# Antibody substitutions at the surface of an archaeal SCP2 domain

The target was an SCP2 domain-containing protein from unclassified Euryarchaeota. Its site combined two strand arginines, a methionine-rich helical patch and neighbouring loops carrying acidic residues. The binder was an antibody Fv.

Target sequence: METFVPSPGTTMVQYFTTAFFEELAGRLNGDADWTKKAGNITAKLVLTCADRKQSFLLDIQAGKVSASEVSPDVPADFKFEGNYDAWSTLGRGEKDFQSLVMGGKLRFRGSMPKIMAIMGQMNRITALAQQVPKEF

Starting Fv: VH: QVQLVQSGAEVKKPGASVKVSCKASGYTFTNYEMHWVRQAPGQGLEWMGYIYQSDDSIKYNEKFKGKATMTSDTSASTAYMELSSLRSDDTAVYYCARQQKFGSGLDYWGQGTTVTVSS VL: DIVMTQSPSTLSASVGDRVTITCKASQSIIEVLAWYQQKPGKAPKLLISDASTLQSGVPSRFSGSGSGTEFTLTISSLQPDDFATYFCQQDNDFRATFGQGTKLEIK

Backbone model:
Amino acid sequence: METFVPSPGTTMVQYFTTAFFEELAGRLNGDADWTKKAGNITAKLVLTCADRKQSFLLDIQAGKVSASEVSPDVPADFKFEGNYDAWSTLGRGEKDFQSLVMGGKLRFRGSMPKIMAIMGQMNRITALAQQVPKEF
Amino acid sequence: QVQLVQSGAEVKKPGASVKVSCKASGYTFTNYEMHWVRQAPGQGLEWMGYIYQSDDSIKYNEKFKGKATMTSDTSASTAYMELSSLRSDDTAVYYCARQQKFGSGLDYWGQGTTVTVSS
Amino acid sequence: DIVMTQSPSTLSASVGDRVTITCKASQSIIEVLAWYQQKPGKAPKLLISDASTLQSGVPSRFSGSGSGTEFTLTISSLQPDDFATYFCQQDNDFRATFGQGTKLEIK
């Protein structure tokens, strides 16, 4: 059971905010494993916290990731929606995307064949999200 | 075997209300969205909204806000839709339908409940 | 709101014909599109998910294609059981929107 402990001088962000997703995007862009695995991926992901009415876009262009706050109605290849508590279990590493969707805590819209084809890259996004120094 | 069984046909006068039930079986009720879709005589399908008990989400088509109220009873695996202040143009077949979890579309539908509003 | 427009509204065809029904979205819905078949007095039946994924038990003469804003449903060789009304539906924004329907009639 590992707990997140920030290094001295590390800036803490609030989980599931613009600052969090910008930090995540920066970490993905600097990650060797992501760069190796995801260089051929162009996709838009919209992540919505339903009870806070906030949505964020991770825009992946040939493996390069940018983040912004958006309307939930923005066109995207993959959309996930759930409440803050559900997203927080993902952010703490307690659950993965698949188990949250299977258990009804996150809802998905998008092409199932396409997301299955990039599941390894999706898992890397989740792994780096869990490493971002953050408060809940 | 997933199954959605709806309450029987209703005949109402203008101004009345009606509550249609949709009992689900064969799956974990709270893990799926339940949608309501109406079809007026000779017309197409019109989405009314959905209820999702796992996170208390309810979304209405704006056209039906104030007309329709969606609720559920998780212990009975039953979704409800109540229509208030009925008018003759509320005459339609009302379907419940389950959103599939992995893929687009409503994969199981109730048999439909005909609501007729006449004076 | 996303508007789904089907064409044609009515299509007359004979057993054995190849038919194509089209559906156009007012904005990109990627591939988050479903096709339904509905016979008189019955609930719609889901045929295709994600624009092209055939549902279990649906005959292989049905196929779907498209992405973005334009989609097609094709029946490669019509059978008597295929005369029905067909609807497309998008749900990319967690708000389901149906096309107006295409009635497929025997010629």

All structures and outcomes here came from computational prediction, and real binding may differ. Numbering runs sequentially along each chain, and residues without a heavy-chain or light-chain label belong to the target. Each trial was built on, and compared with, the incumbent, meaning the best design so far.

## The strand carrying Arg107 and Arg109

In trial 1, light-chain p.Asp50Phe + p.Phe94Arg was predicted to be roughly neutral for binding. Light-chain Arg94 gained a salt bridge with Glu81 but lay near Arg107 and Arg109, so attraction and repulsion may have cancelled. Light-chain Phe50 rested on Gly110 and Ser111, which the aspartate had only grazed. The starting design remained the incumbent.

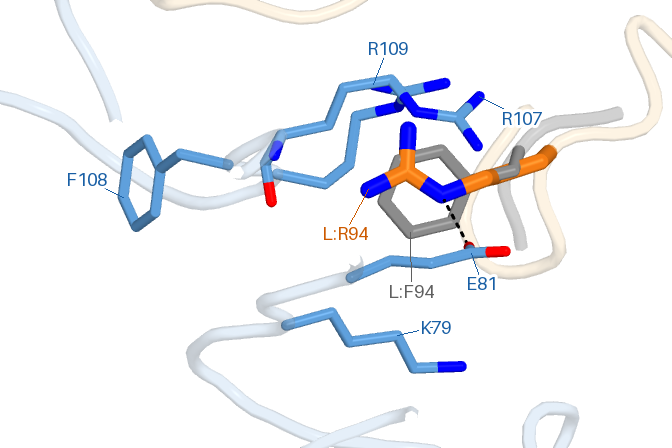
Light-chain p.Phe94Arg beside Glu81, Arg107 and Arg109, with the old side chain gray, the new one orange and target residues blue. Here and below, any dashes link polar atoms that lie close in one sampled model; the text goes by what most predictions agree on, which may be fewer bonds.

Trial 2 altered the binder by heavy-chain p.Gln99Phe + light-chain p.Asp93Asn. Its predicted grip was thereby tightened, and both substitutions were kept. Heavy-chain Phe99, in CDR-H3, lay against Arg109 as the glutamine had, perhaps offering the flat guanidinium group a better surface. Light-chain position 93 still only brushed Asp73 and Lys79, but neither substitution was tested alone.

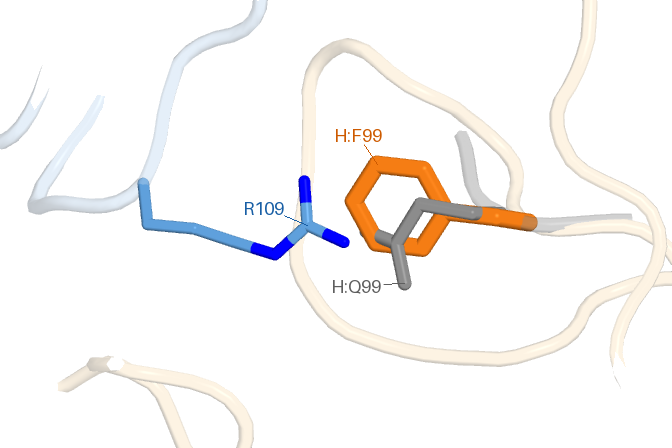
Heavy-chain p.Gln99Phe with target Arg109.

Under heavy-chain p.Glu33Arg + p.Phe99Ile, in trial 3, modelled binding was far worse. Reversing the charge in CDR-H1 removed a salt bridge with Arg109 and placed a cation beside Arg107, which lost several binder contacts. Heavy-chain Ile99 scarcely reached Arg109, so both arginines appeared less well held.

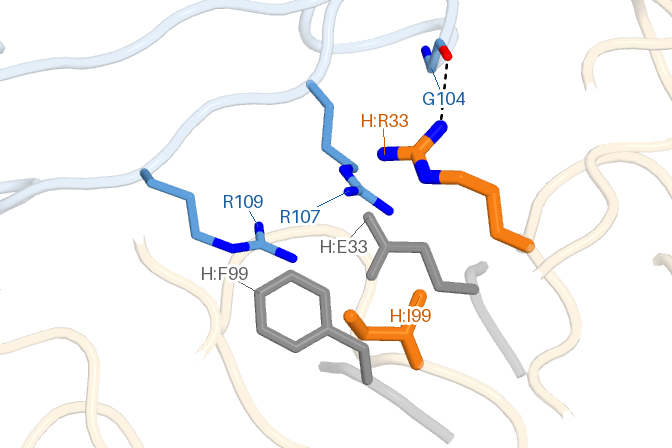
Heavy-chain p.Glu33Arg + p.Phe99Ile with target Gly104, Arg107 and Arg109.

In trial 4, predicted binding after heavy-chain p.Glu33Arg + p.Ser57Ala deteriorated sharply. The binder shifted on the target, and heavy-chain Arg33, without the former bridge to Arg109, merely grazed Met102. Heavy-chain Ala57 met Gly103, whereas the serine had hydrogen-bonded to Arg107. The charge reversal, shared with trial 3, was the likeliest cause.

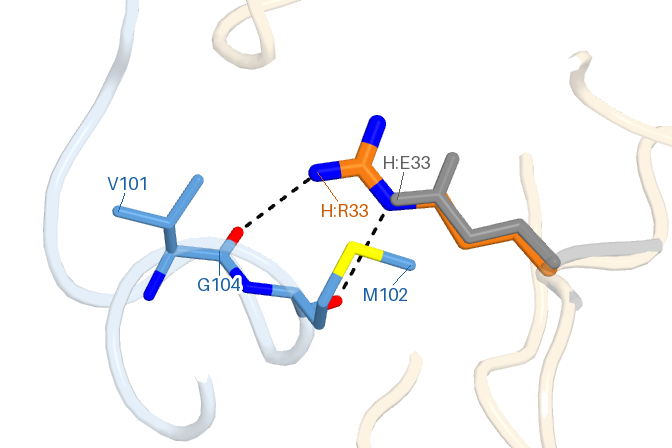
Heavy-chain p.Glu33Arg with target Val101, Met102 and Gly104, the old binder superposed on the new pose.

Once heavy-chain p.Lys101Ile + light-chain p.Asp91Glu was introduced in trial 5, the computed interaction persisted about unaltered, and the incumbent stayed. Light-chain Glu91 kept a backbone hydrogen bond to Arg109 but lost the aspartate's salt bridge and packing. Heavy-chain position 101 touched the methionine patch lightly either way. New heavy-chain contacts with Gly104 and Arg107 may have compensated.

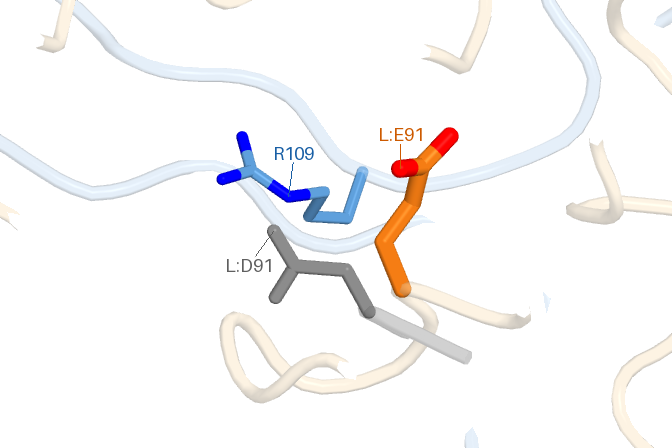
Light-chain p.Asp91Glu with target Arg109.

## The surface around Glu81

In trial 6, light-chain p.Gln27Met + p.Phe94Asp was predicted to be unfavorable for binding. Light-chain Phe94, in CDR-L3, had covered Lys79, Glu81 and Arg107 through Arg109. The aspartate bridged to Arg109, but gave up that packing and brought negative charge near Glu81, probably a poor exchange. Light-chain Met27 lost the glutamine's faint contact with Asp73 and Pro75.

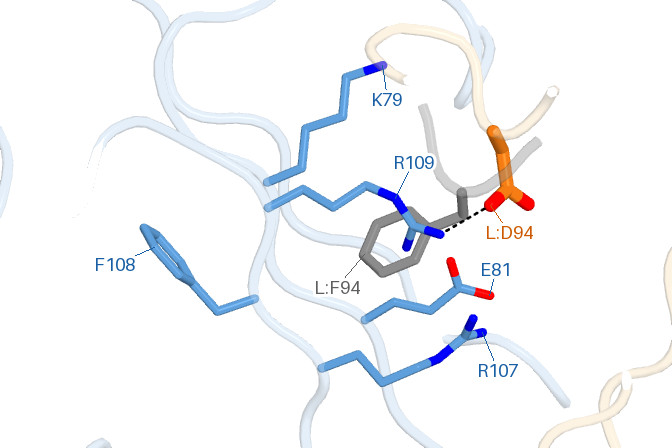
Light-chain p.Phe94Asp with target Lys79, Glu81, Arg107 and Arg109.

Trial 7 changed the binder by heavy-chain p.Asp55Ile + light-chain p.Asn93Lys. Its modelled grip tightened, and this variant became the incumbent. Heavy-chain Ile55, in CDR-H2, traded a salt bridge with Arg107 for packing against Glu81, Gly82, Asn83 and Arg107. Light-chain Lys93 turned a marginal contact into a hydrogen bond to the Asp73 backbone. Broader packing, longer reach or less negative charge near these acidic residues could each have helped.

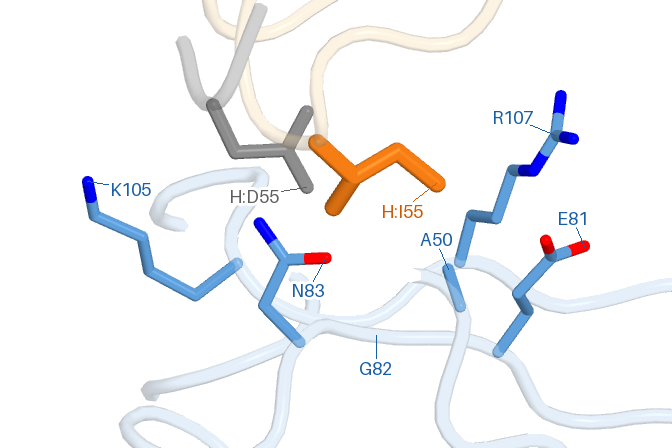
Heavy-chain p.Asp55Ile with target Glu81, Gly82, Asn83 and Arg107.

## The methionine patch and the Arg109 flank

Under heavy-chain p.Tyr50Phe + p.Phe102Asn, in trial 8, predicted binding was essentially unaffected, and neither substitution was kept. Heavy-chain Phe50 stayed against Arg107 without the tyrosine's hydrogen bond, while heavy-chain Asn102 gave up the ring's packing on Met102 and Met112. The contacts did not explain why these losses cost so little.

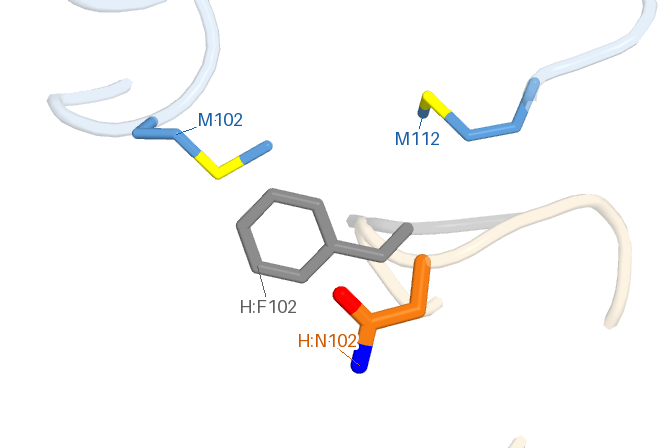
Heavy-chain p.Phe102Asn with target Met102 and Met112.

In trial 9, computed binding after heavy-chain p.Phe99Gln + light-chain p.Phe94Glu deteriorated. Heavy-chain Gln99 still lay against Arg109 and added a hydrogen bond to it. Light-chain Glu94, however, lost the packing on Lys79 and both arginines and approached the like-charged Asp73. Removing both rings from Arg109 may have outweighed the new bond.

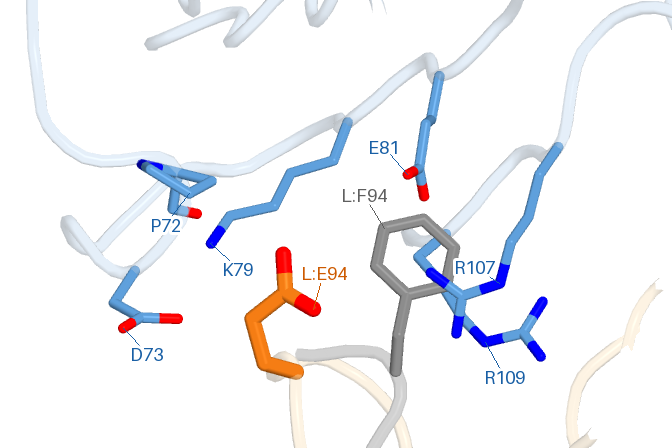
Light-chain p.Phe94Glu with target Asp73, Lys79, Arg107 and Arg109.

Once light-chain p.Ile30Glu + p.Phe94Glu was introduced in trial 10, the predicted interaction held at about the same level, leaving the incumbent in place. Light-chain Glu94 again lost the ring's packing. In CDR-L1, light-chain Glu30 exchanged packing on Asp77 for a salt bridge with Lys114, which may have offset that loss despite the nearby charge of Asp77.

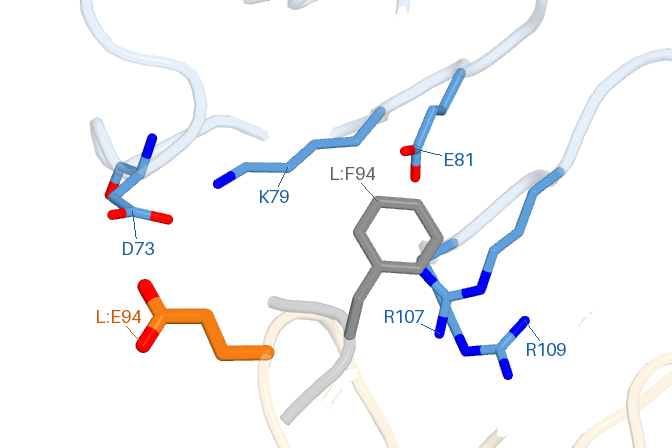
Light-chain p.Phe94Glu with target Asp73, Lys79 and Glu81.

In trial 11, heavy-chain p.Phe99Asp + light-chain p.Asp91Leu was modelled as strongly unfavorable for binding. Heavy-chain Asp99 made no lasting target contact, although its charge complemented Arg109. Light-chain Leu91 retained the backbone hydrogen bond to that arginine but could not form the salt bridge. Arg109 thus lost an aromatic and an acidic partner together, plausibly explaining the large drop.

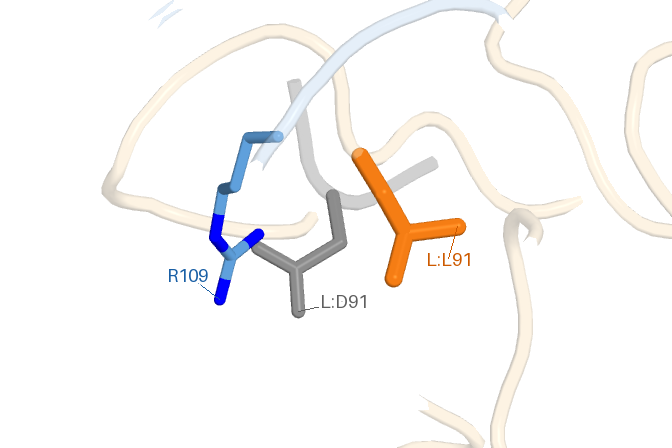
Light-chain p.Asp91Leu with target Arg109.

## The rim of the site

Trial 12 altered the binder by heavy-chain p.Tyr52Asn + light-chain p.Ile30Arg. Its expected grip was greatly loosened. Heavy-chain Asn52 still touched Arg107, but hydrogen bonds to the Gly104 backbone vanished from both this position and heavy-chain Ser54. Light-chain Arg30 added a salt bridge to the existing contact with Asp77, apparently too little to balance the disturbance in CDR-H2.

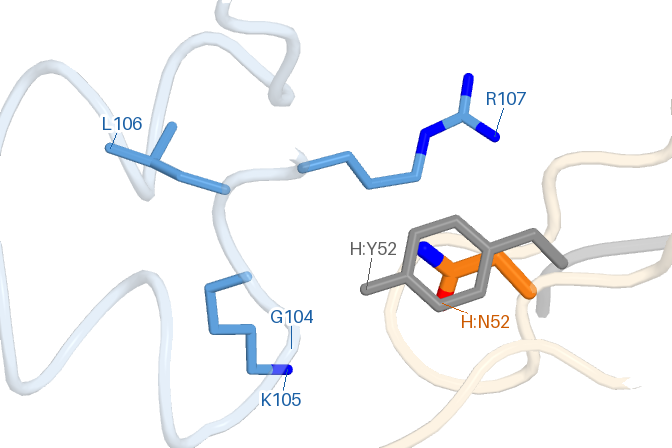
Heavy-chain p.Tyr52Asn with target Gly104 and Arg107.

Under heavy-chain p.Gly103Leu + light-chain p.Phe94Asp, in trial 13, predicted binding was worse. Heavy-chain Leu103 settled against Met112, which the glycine had hardly reached. Light-chain Asp94 lost the ring's contacts with Lys79 and the arginines and sat near Asp73, a cost that seemed to exceed any hydrophobic gain.

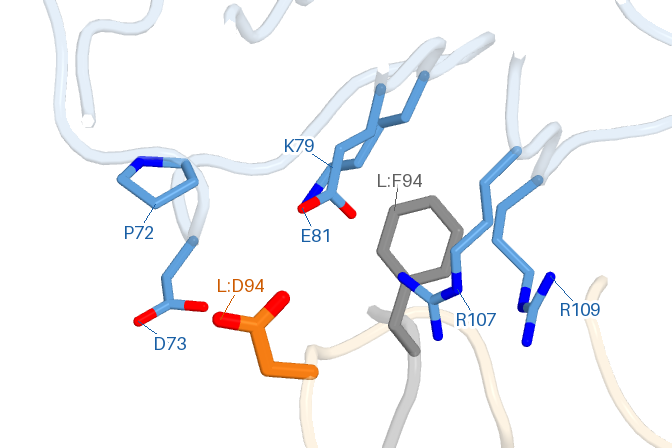
Light-chain p.Phe94Asp with target Asp73, Lys79, Arg107 and Arg109.

In trial 14, modelled binding after heavy-chain p.Tyr52Phe + light-chain p.Asn92Tyr improved, and both substitutions were kept. Heavy-chain Phe52 stayed on Arg107 without the hydrogen bond to Gly104, suggesting, alongside trial 12, that the ring mattered more than the hydroxyl. Light-chain Tyr92 hydrogen-bonded to the backbone of Ala76, previously only brushed. Their separate contributions were unresolved.

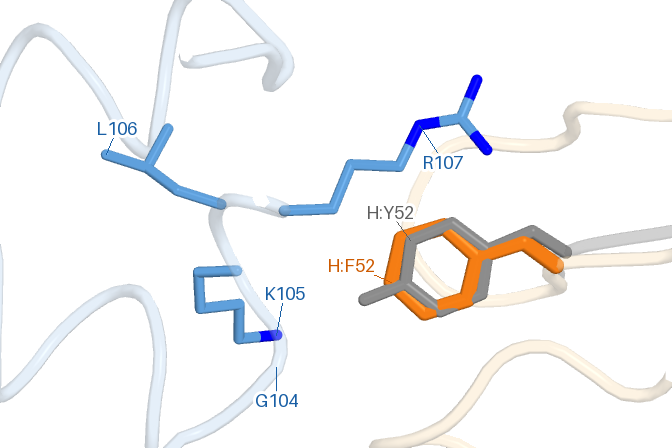
Heavy-chain p.Tyr52Phe with target Gly104 and Arg107.

## The whole interface

Trial 14 gave the best design, predicted to bind far better than the start. Relative to that sequence, it carried heavy-chain p.Tyr52Phe + p.Asp55Ile + p.Gln99Phe and light-chain p.Asn92Tyr + p.Asp93Lys, and its interface was modelled with confidence.

Final Fv: VH: QVQLVQSGAEVKKPGASVKVSCKASGYTFTNYEMHWVRQAPGQGLEWMGYIFQSIDSIKYNEKFKGKATMTSDTSASTAYMELSSLRSDDTAVYYCARFQKFGSGLDYWGQGTTVTVSS VL: DIVMTQSPSTLSASVGDRVTITCKASQSIIEVLAWYQQKPGKAPKLLISDASTLQSGVPSRFSGSGSGTEFTLTISSLQPDDFATYFCQQDYKFRATFGQGTKLEIK

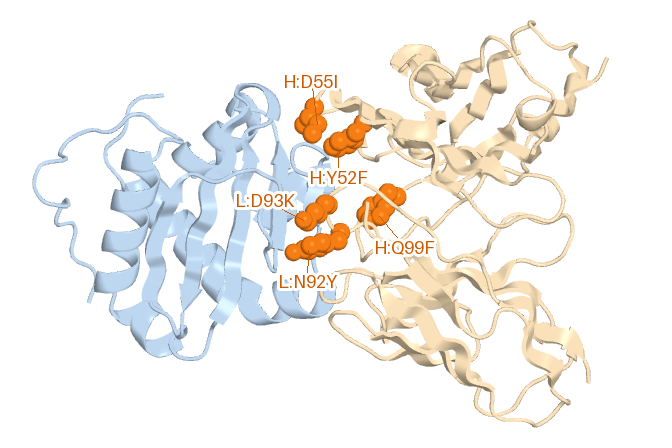
The final complex, with the target pale blue, the binder pale orange and side chains differing from the start as orange spheres.

The predictions favored surrounding Arg107 and Arg109 with both acids and rings: carboxylates at heavy-chain 33 and light-chain 91, and aromatics at heavy-chain 50, 52 and 99 and light-chain 94. Around that core they favored a hydrophobic side chain at heavy-chain 55, with tyrosine and lysine at light-chain 92 and 93 hydrogen-bonding to target loop backbone. Packing on the methionines seemed less important.

Because substitutions came in pairs, these preferences remained inferences. The predictions argued most strongly against a positive charge at heavy-chain 33, a small polar residue at heavy-chain 52, and stripping Arg109 of ring and acid together. An acid at light-chain 94 usually accompanied weaker predicted binding, perhaps because it sacrificed packing where Asp73 and Glu81 bordered the arginines.